# Pairing two helices with ATP synthase subunit delta

The site on ATP synthase subunit delta from Flavobacteriales poses a mixed chemical problem. Its helices present aromatic and aliphatic side chains alongside arginines, lysine and glutamate, so a binder has to cover a greasy surface while accommodating the charges around it. All structures and effects on binding described here come from computer prediction, not laboratory measurement.

Target sequence: MIKQVAAIRYAKAYFAHCQYTNSTEEVVIESENLIEILSNNSNLYKTLKNKIVPNQTKKKILLSICGNVSENLESFIEMLVRKNRLDLFNDILNQFIELYKTSSGIETCYLTSAHKTTSNIEENLRFLIKKITKNKIKIINIVDKDLIGGFIIKVGDVQFDNSVSSTLSKLKTTLKKENTFI

Starting binder, 94 residues: MSDEERLRELLRRHLPRMSGAEIERAVRELYRELSQLPPQPREAAIAMFKAYLEDDDDDDDDDDDDDDDDEEEADVRVMLNFLSLFRRQIRRRQ

Structure prediction before any mutation:
């Protein structure tokens, strides 16, 4: 619980720094690569969490596996090493990517229906959501033939399982309640 | 409250082993770098310093280095290095 709060704080602060240096896209790509490396290298991940390993050794191992990193990321890693927080590295990178997705204004809307929707239906949904939020919407239609009728709309962490009008009313309420800053 | 006063309070709260004179020197150095930033980047820098300094986890650092005062001065040096990089990158990009 406290570790997730610290990870969010670091990620928010680092993201703001990257915005002012116009480096967010570069750092997002780096972060995605690093997360993949960590997910495929459990020994590296365990080493980062091991309290016995000296912090400078953790940094050396991390950089030897990851290769060149940007000046921004290297400076940030130095701060984490100084505070013994390389155990949060993976969480911070994931939070950074989530901040980037939110700041880019693109939300993915999963539309599950018994049959593939027409472009007319997608256009109407996009139009109604656009009136509610300034975010751009990417619609992914998932066909589930076991769905008897109606549809399921999932946007972010919120899921609606009803008719289009009822679901859009619930989305409108949810989106007004969740501003982008919390 | 001014940005200088915010830095002073932040350092006093989180670097208690530094003397008042050391705190004032650190504030002066940090504020000199911070004041060269436009207002919005200053807020980002202060937020980073808060995240860094408020990360006071009770997990033991079992390293006994005999230089605890130097450890807090190292914190100030890390923050200064961050500001120097931040300023350089904003100047280059803006």
């Amino acid at each position: 619980m406290i570790k997730q709060v610290a990870a969010i704080r670091y990620a928010k602060a680092y993201f703001a720094h990257c915005q002012y240096t116009n480096s967010t896209e570069e750092v997002v790509i780096e972060s995605e690569n690093l997360i993949e490396i960590l997910s495929n290298n459990s020994n590296l991940y365990k080493t980062l969490k091991n309290k016995i390993v000296p912090n400078q050794t953790k940094k050396k191992i991390l950089l030897s596996i990851c290769g060149n990193v940007s000046e921004n990321l290297e400076s940030f890693i130095e701060m984490l090493v100084r505070k013994n927080r390389l155990d949060l590295f993976n969480d911070i990178l994931n939070q950074f990517i989530e901040l980037y997705k939110t700041s880019s204004g693109i939300e993915t809307c999963y539309l599950t229906s018994a049959h593939k929707t027409t472009s007319n239906i997608e256009e109407n949904l996009r139009f109604l959501i656009k009136k509610i939020t300034k975010n751009k919407i990417k619609i992914i239609n998932i066909v589930d033939k076991d769905l008897i009728g109606g549809f399921i709309i999932k946007v972010g962490d919120v899921q609606f399982d009803n008719s289009v009008s009822s679901t859009l009313s619930k989305l409108k309420t949810t989106l007004k309640k969740e501003n982008t800053f919390i | 409250m001014s940005d200088e006063e915010r830095l002073r309070e932040l350092l006093r709260r989180h670097l208690p082993r530094m003397s008042g004179a050391e705190i004032e020197r650190a504030v002066r150095e940090l504020y000199r770098e911070l004041s060269q930033l436009p207002p919005q980047p200053r807020e980002a820098a202060i937020a980073m310093f808060k995240a860094y300094l408020e990360d006071d986890d009770d997990d033991d650092d079992d390293d006994d280095d005999d230089d605890d005062d130097d450890e807090e001065e190292a914190d100030v040096r890390v923050m200064l290095n961050f500001l120097s990089l931040f300023r350089r990158q904003i100047r280059r990009r803006q």

The binder meets the site with its third and fourth helices. Helix 3 runs from target Y20 to target R9 and R85, setting binder M48 against target A13, Y14, F76 and M79. Helix 4 runs back from target R82 toward target T21 and N22. Each mutant is made from, and compared with, the best design so far, called the working design. Changes always name binder residues.

## Around the target's arginines and serine

The mutant under evaluation is A51L/E71L, and it is predicted to bind more loosely than the starting design. Binder A51 in helix 3 packs against target R9 and Y10, while binder E71 in helix 4 lies against target R82 and shares a backbone hydrogen bond with it. The mutant cannot be placed reliably on the target. Leucine may crowd the space that alanine fills, but neither change is tested alone.

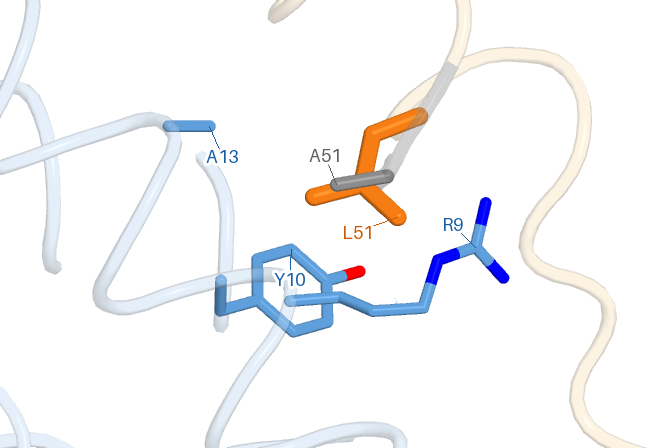
A51L beside target R9, Y10 and A13, with the old side chain in gray, the new one in orange and target residues in blue. Here and below, any dashes link polar atoms that lie close in one sampled model; a bond that most other predictions lack is treated as absent in the text.

For E72I, predicted binding holds about level. Binder E72 in helix 4 only grazes target R82, so there is little contact to lose. The mutant's placement is uncertain, however, which makes this weak evidence of tolerance, and the working design stays as it is.

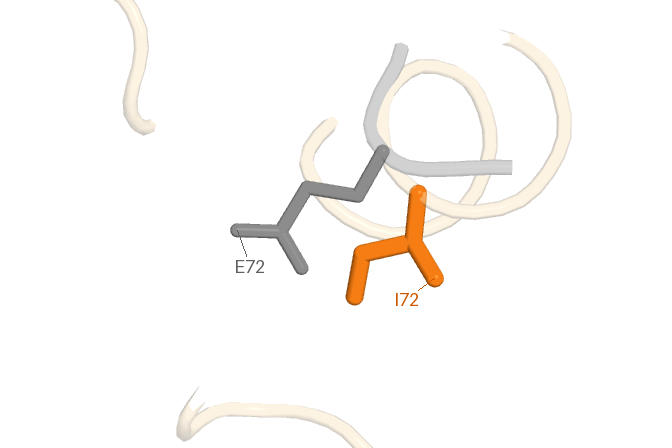
E72I, with no target residue near enough to be drawn.

After E71H/L85R, the predicted affinity is far higher. Binder H71 keeps the packing and backbone hydrogen bond that glutamate makes with target R82. Further along helix 4, binder L85 rests against target E71, whereas the new arginine hydrogen-bonds to target S75, and binder Q89 now packs on target E71. A long, positive hydrogen-bond donor plausibly suits this polar, acidic stretch better than leucine, although the two changes share the credit. Both enter the working design.

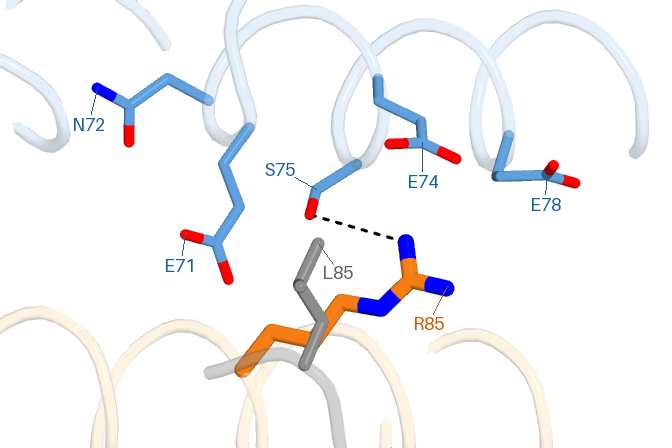
L85R among target E71, N72, E74, S75 and E78.

Y52F likely makes the binder tighter still, according to the prediction. Either ring at this helix 3 position packs on target M79, R82 and K83, with a backbone hydrogen bond to K83. Only the hydroxyl is removed, and binder D75 gains a salt bridge to target K83. Phenylalanine may sit more comfortably among the methionine and the hydrocarbon stems of the basic residues, with no polar tip to satisfy. F52 is carried forward.

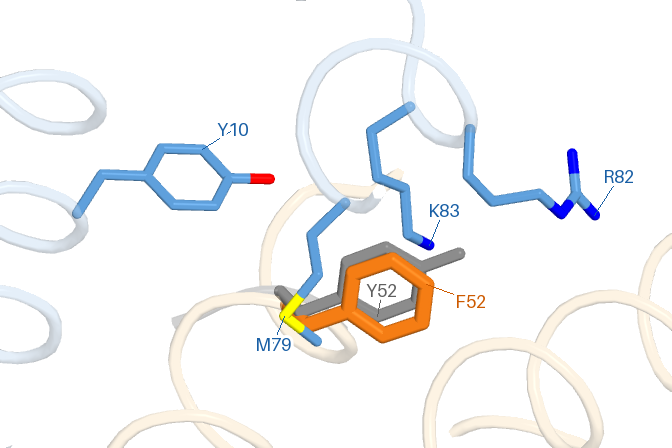
Y52F with target Y10, M79, R82 and K83.

## The edge at target R9 and the end of helix 4

Next comes E54M, modelled as a far looser binder than the working design. In this comparison, both glutamate and methionine at this helix 3 position make only glancing contact with target R9. Elsewhere, binder F82 loses its packing on target S75 and binder R93 gains a salt bridge to target E26. Methionine gives up a negative charge near an arginine, but the contacts do not account for so large a drop.

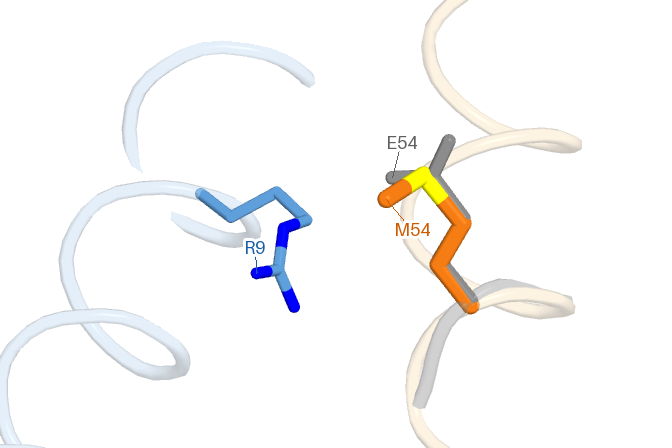
E54M next to target R9.

With E54K/R85K/Q89M, predicted binding worsens. Binder K54 brings a positive charge close to target R85, and binder K85 only brushes target S75, where arginine makes a hydrogen bond. Binder M89 keeps glutamine's packing on target T21 and E71 but swaps a hydrogen bond to target N72 for packing, while binder A51 gains contact with target Y10. Charge repulsion and the lost hydrogen bonds are possible costs that this mutant cannot separate.

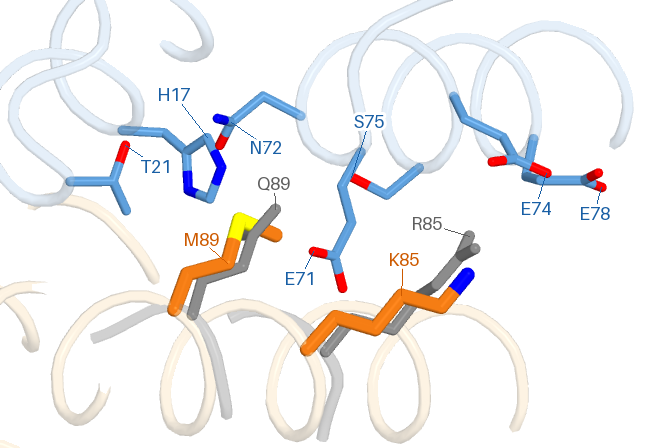
Q89M and R85K with target H17, T21, E71, N72, E74, S75 and E78.

After R93K, the computed affinity is far lower. Both side chains, near the end of helix 4, are positive and pack on target T21. The differences appear further back along the helix, where binder F82 and R85 lose their packing and hydrogen bond, respectively, with target S75. The helix may settle differently, though the local contacts leave the size of the loss unexplained. Positive charge alone does not appear to satisfy this position.

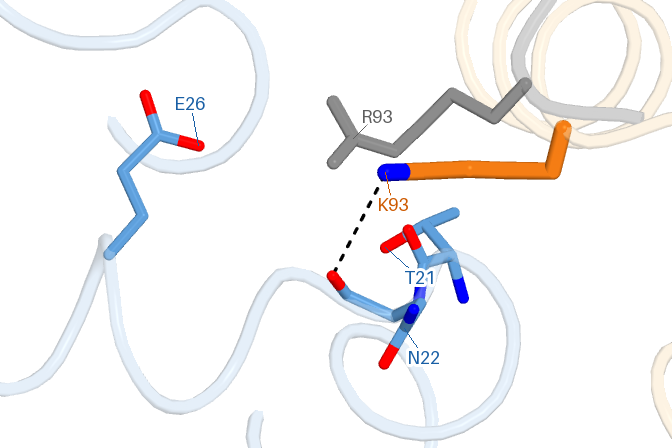
R93K near target T21, N22 and E26.

F82Y/Q89M/R93Q is expected to make the binder tighter than the working design. Binder Y82 keeps the ring packing on target H17 and M79 and adds a hydrogen bond to H17. Binder M89 gives up glutamine's hydrogen bond but packs across target H17, T21, E71 and N72. Binder Q93 goes beyond arginine's packing on target T21, hydrogen-bonding to that residue's backbone and to N22 in the adjoining loop. Binder A51 also gains contact with target Y10, while binder 82 and 85 lose their contacts with target S75.

Neutral hydrogen-bonding groups and a flexible methionine seem well matched to this partly polar surface. No single change can claim the gain, and all three join the working design.

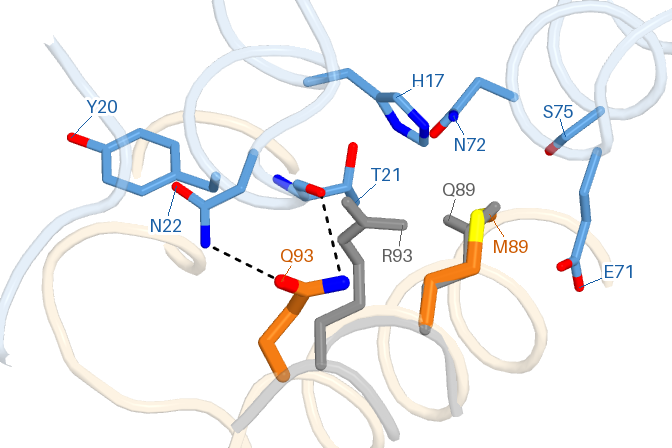
Q89M and R93Q, with the old binder laid onto the new pose, among target H17, Y20, T21, N22, E71, N72 and S75.

## The basic patch at target R82, K83 and R85

The mutant L37I/D57G/D58E is predicted to bind about as tightly as the working design. Binder L37 and D58 lie in loops and D57 closes helix 3, and none has a lasting target contact. Afterwards, binder I37 still has none, G57 skims target K83 and R85, and E58 skims target R85. These positions appear peripheral, and the changes are not kept.

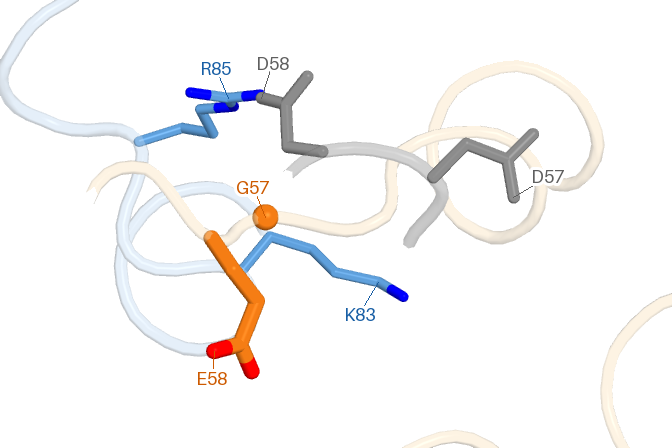
D58E and D57G near target K83 and R85, with the old binder laid onto the new pose.

For L53I/E54L/D75W, modelled binding worsens sharply. Binder 53 has only faint contact with target K83 either way. Binder E54, which in this working design forms a salt bridge with target R9, becomes a leucine that hardly reaches it. Binder W75 packs on target R82 and K83 but cannot replace aspartate's salt bridges to both.

The disturbance spreads: binder F52 shifts from target R82 toward Y10, F76 and L80, binder R85 loses a salt bridge to target E74, and binder I90 leaves target Y20. Putting a bulky ring in place of the acid at 75 is a plausible cause, though it is not isolated.

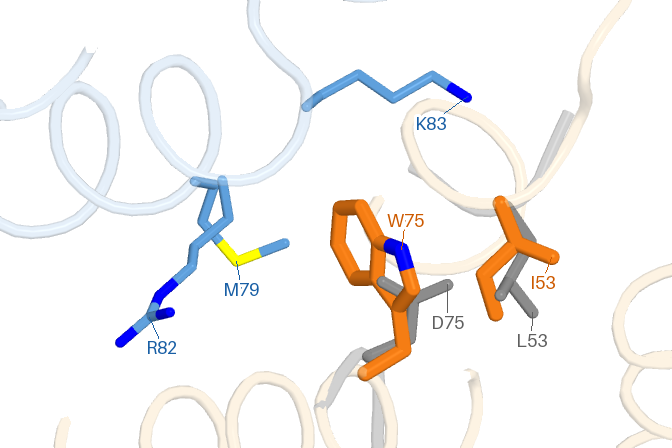
D75W and L53I with target M79, R82 and K83.

## Against the target's aromatic rings and methionine

After P41A/A51L/Y82L, the expected affinity is far lower, and no dependable pose emerges. The changes touch three contacts of the working design: binder P41 on target Y20, binder A51 on target R9 and Y10, and binder Y82 on target H17 and M79. Leucine at 82 can supply neither a ring nor a hydrogen bond. A51L again accompanies a predicted loss, which fits crowding without proving it.

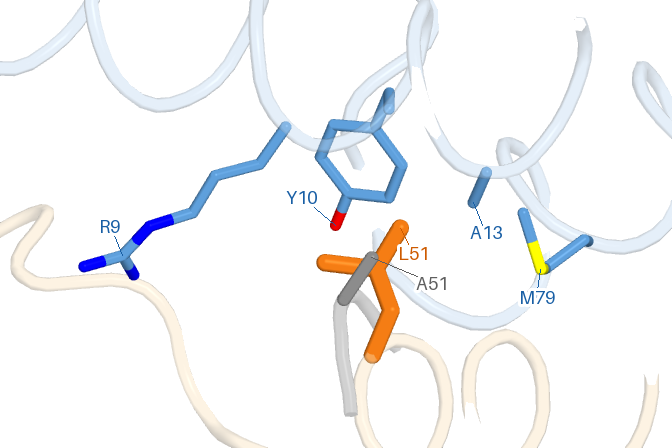
A51L with target R9, Y10, A13 and M79.

P41W likely makes the binder far looser, going by the prediction. Like proline, the tryptophan early in helix 3 packs on target Y20, and it even adds a hydrogen bond to that residue's backbone. Yet binder A51 loses contact with target Y10, binder I90 loses target Y20, and binder Q93 loses its hydrogen bond to target N22. The large ring may lever both helices out of position, so that one local gain costs contacts across the interface.

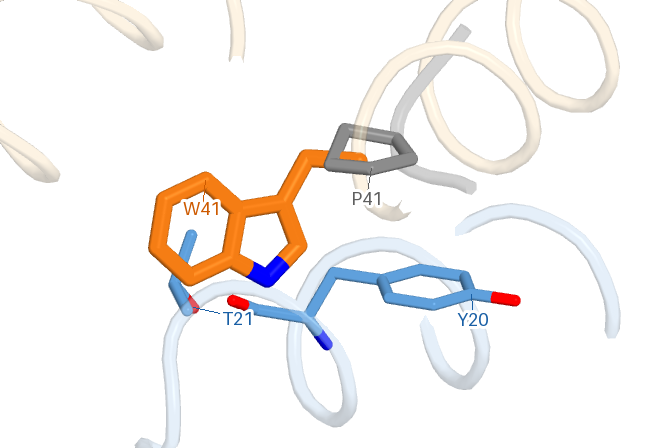
P41W against target Y20 and T21.

The pair under review is Y82N/Q93S, and the result is a much looser binder in the model, with no trustworthy placement. Both replacements remain polar but are shorter. Asparagine probably cannot span target H17 and M79 as binder Y82 does, and serine may fall short of target T21 and N22, which binder Q93 reaches. Their separate costs are unknown.

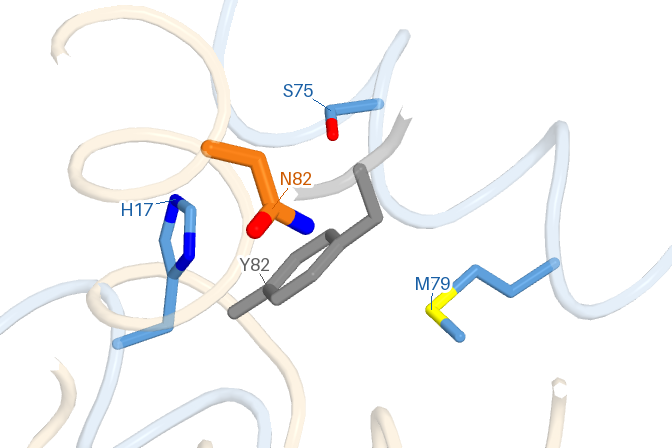
Y82N with target H17, S75 and M79, the mutant laid onto the earlier design's pose.

With P41F/F52I/Y82G, predicted binding worsens greatly, and the pose is again unresolved. Phenylalanine adds bulk where binder P41 meets target Y20, isoleucine replaces the ring lying on target M79, R82 and K83, and glycine removes the side chain covering target H17 and M79. Isoleucine and glycine are also indifferent or poor at supporting some helical contexts, glycine especially. Any of these changes could contribute.

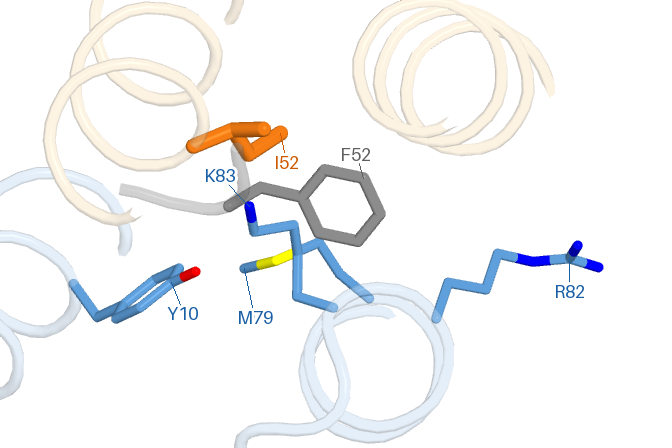
F52I with target Y10, M79, R82 and K83.

## Helix 4 across target M79 and R82

After D75Y/V78I, the predicted affinity is lower. Binder I78 packs on target M79 and R82 just as valine does, while binder Y75 trades salt bridges with target R82 and K83 for packing. This echoes the mutant containing D75W and suggests that the two basic residues prefer an acid to a ring, although isoleucine's extra bulk may also matter.

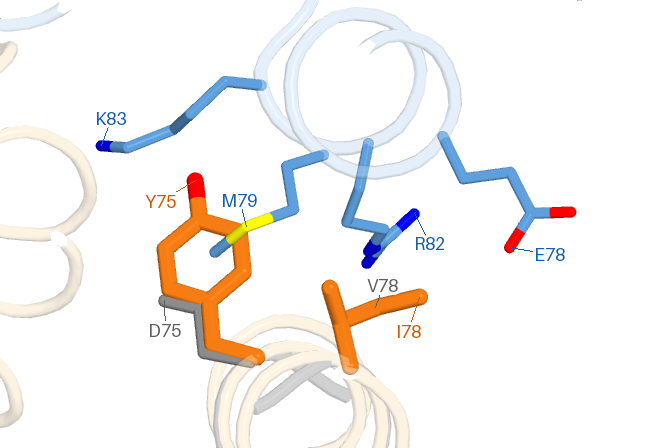
V78I and D75Y with target E78, M79, R82 and K83.

V78G is expected to loosen binding relative to the working design. Glycine retains almost none of valine's packing on target M79 and R82. Binder H71 also loses its backbone hydrogen bond to target R82, and binder D75 loses its salt bridge to the same arginine. Valine may therefore both fill space and steady the neighbouring contacts, a job for which flexible glycine is poorly suited.

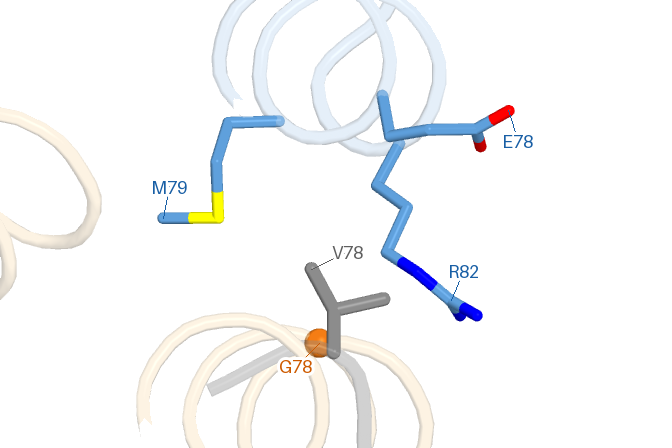
V78G with target E78, M79 and R82.

## Beside target Y20 and R9

The mutant Q40G/D57G is computed to bind about as tightly as the working design. Binder Q40 in helix 3 packs on target Y20, which glycine scarcely contacts. Binder G57 again comes lightly against target K83 and R85, where aspartate has no stable contact. Neither side chain seems essential, and the working design is unchanged.

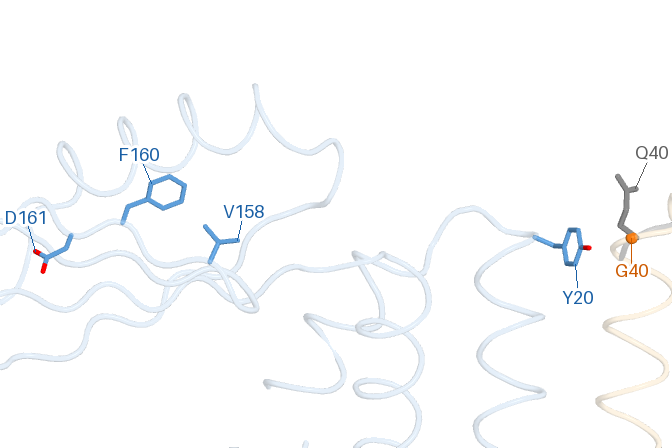
Q40G with target Y20, V158, F160 and D161.

For E54L/D70A/F86Y, predicted binding stays about the same. Binder L54 replaces the salt bridge to target R9 with packing, and binder 70, in a loop, has no regular contact before or after. Binder Y86 in helix 4 keeps phenylalanine's packing on target H17 and T21, loses target Y20 and gains a hydrogen bond to the backbone of H17. Gains and losses may cancel, but an acid at 54 is evidently not required in every setting. These changes are not carried forward.

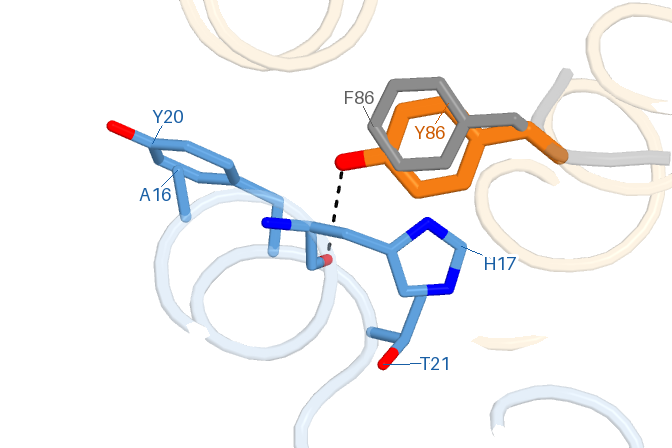
F86Y with target A16, H17, Y20 and T21.

## The assembled interface

The best design carries Y52F/E71H/F82Y/L85R/Q89M/R93Q. It is predicted to bind far better than the starting design, and its interface is modelled with confidence.

Final binder: MSDEERLRELLRRHLPRMSGAEIERAVRELYRELSQLPPQPREAAIAMFKAFLEDDDDDDDDDDDDDDDDHEEADVRVMLNYLSRFRRMIRRQQ

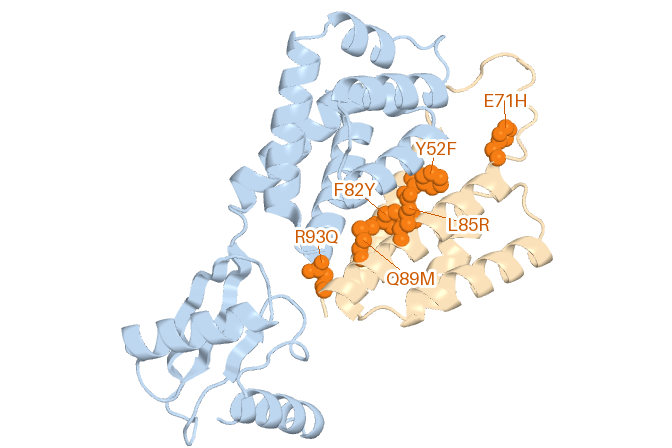
The whole final complex, with the target in pale blue, the binder in pale orange and side chains that differ from the start as orange spheres.

## What the target asks of a binder

The predictions favor a hydrophobic centre on target M79, formed by binder M48 (never varied), phenylalanine at 52, valine at 78 and tyrosine at 82, which also hydrogen-bonds to target H17. They favor compact residues at binder 41 and 51, against target Y20 and Y10, with the clearest evidence at 41.

Around that centre, they favor complementary charge: aspartate at binder 75 for target R82 and K83, and arginine at binder 85 near target E74 and S75. Glutamate at binder 54 is the safest choice opposite target R9, although leucine passes in one combination. Binder M89 and Q93 cover the surface around target T21, with the glutamine hydrogen-bonding to T21 and N22. Support for these two, as for binder H71, Y82 and R85, comes from changes made together.

The predictions disfavor bulk at binder 41, rings in place of the acid at 75, glycine at 78, loss of the ring at 82, methionine or lysine at 54, and lysine at 93. Binder 37, 40, 57, 58 and 70 appear more forgiving. Above all, they favor changes that keep both helices seated, since a new local contact can cost several distant ones.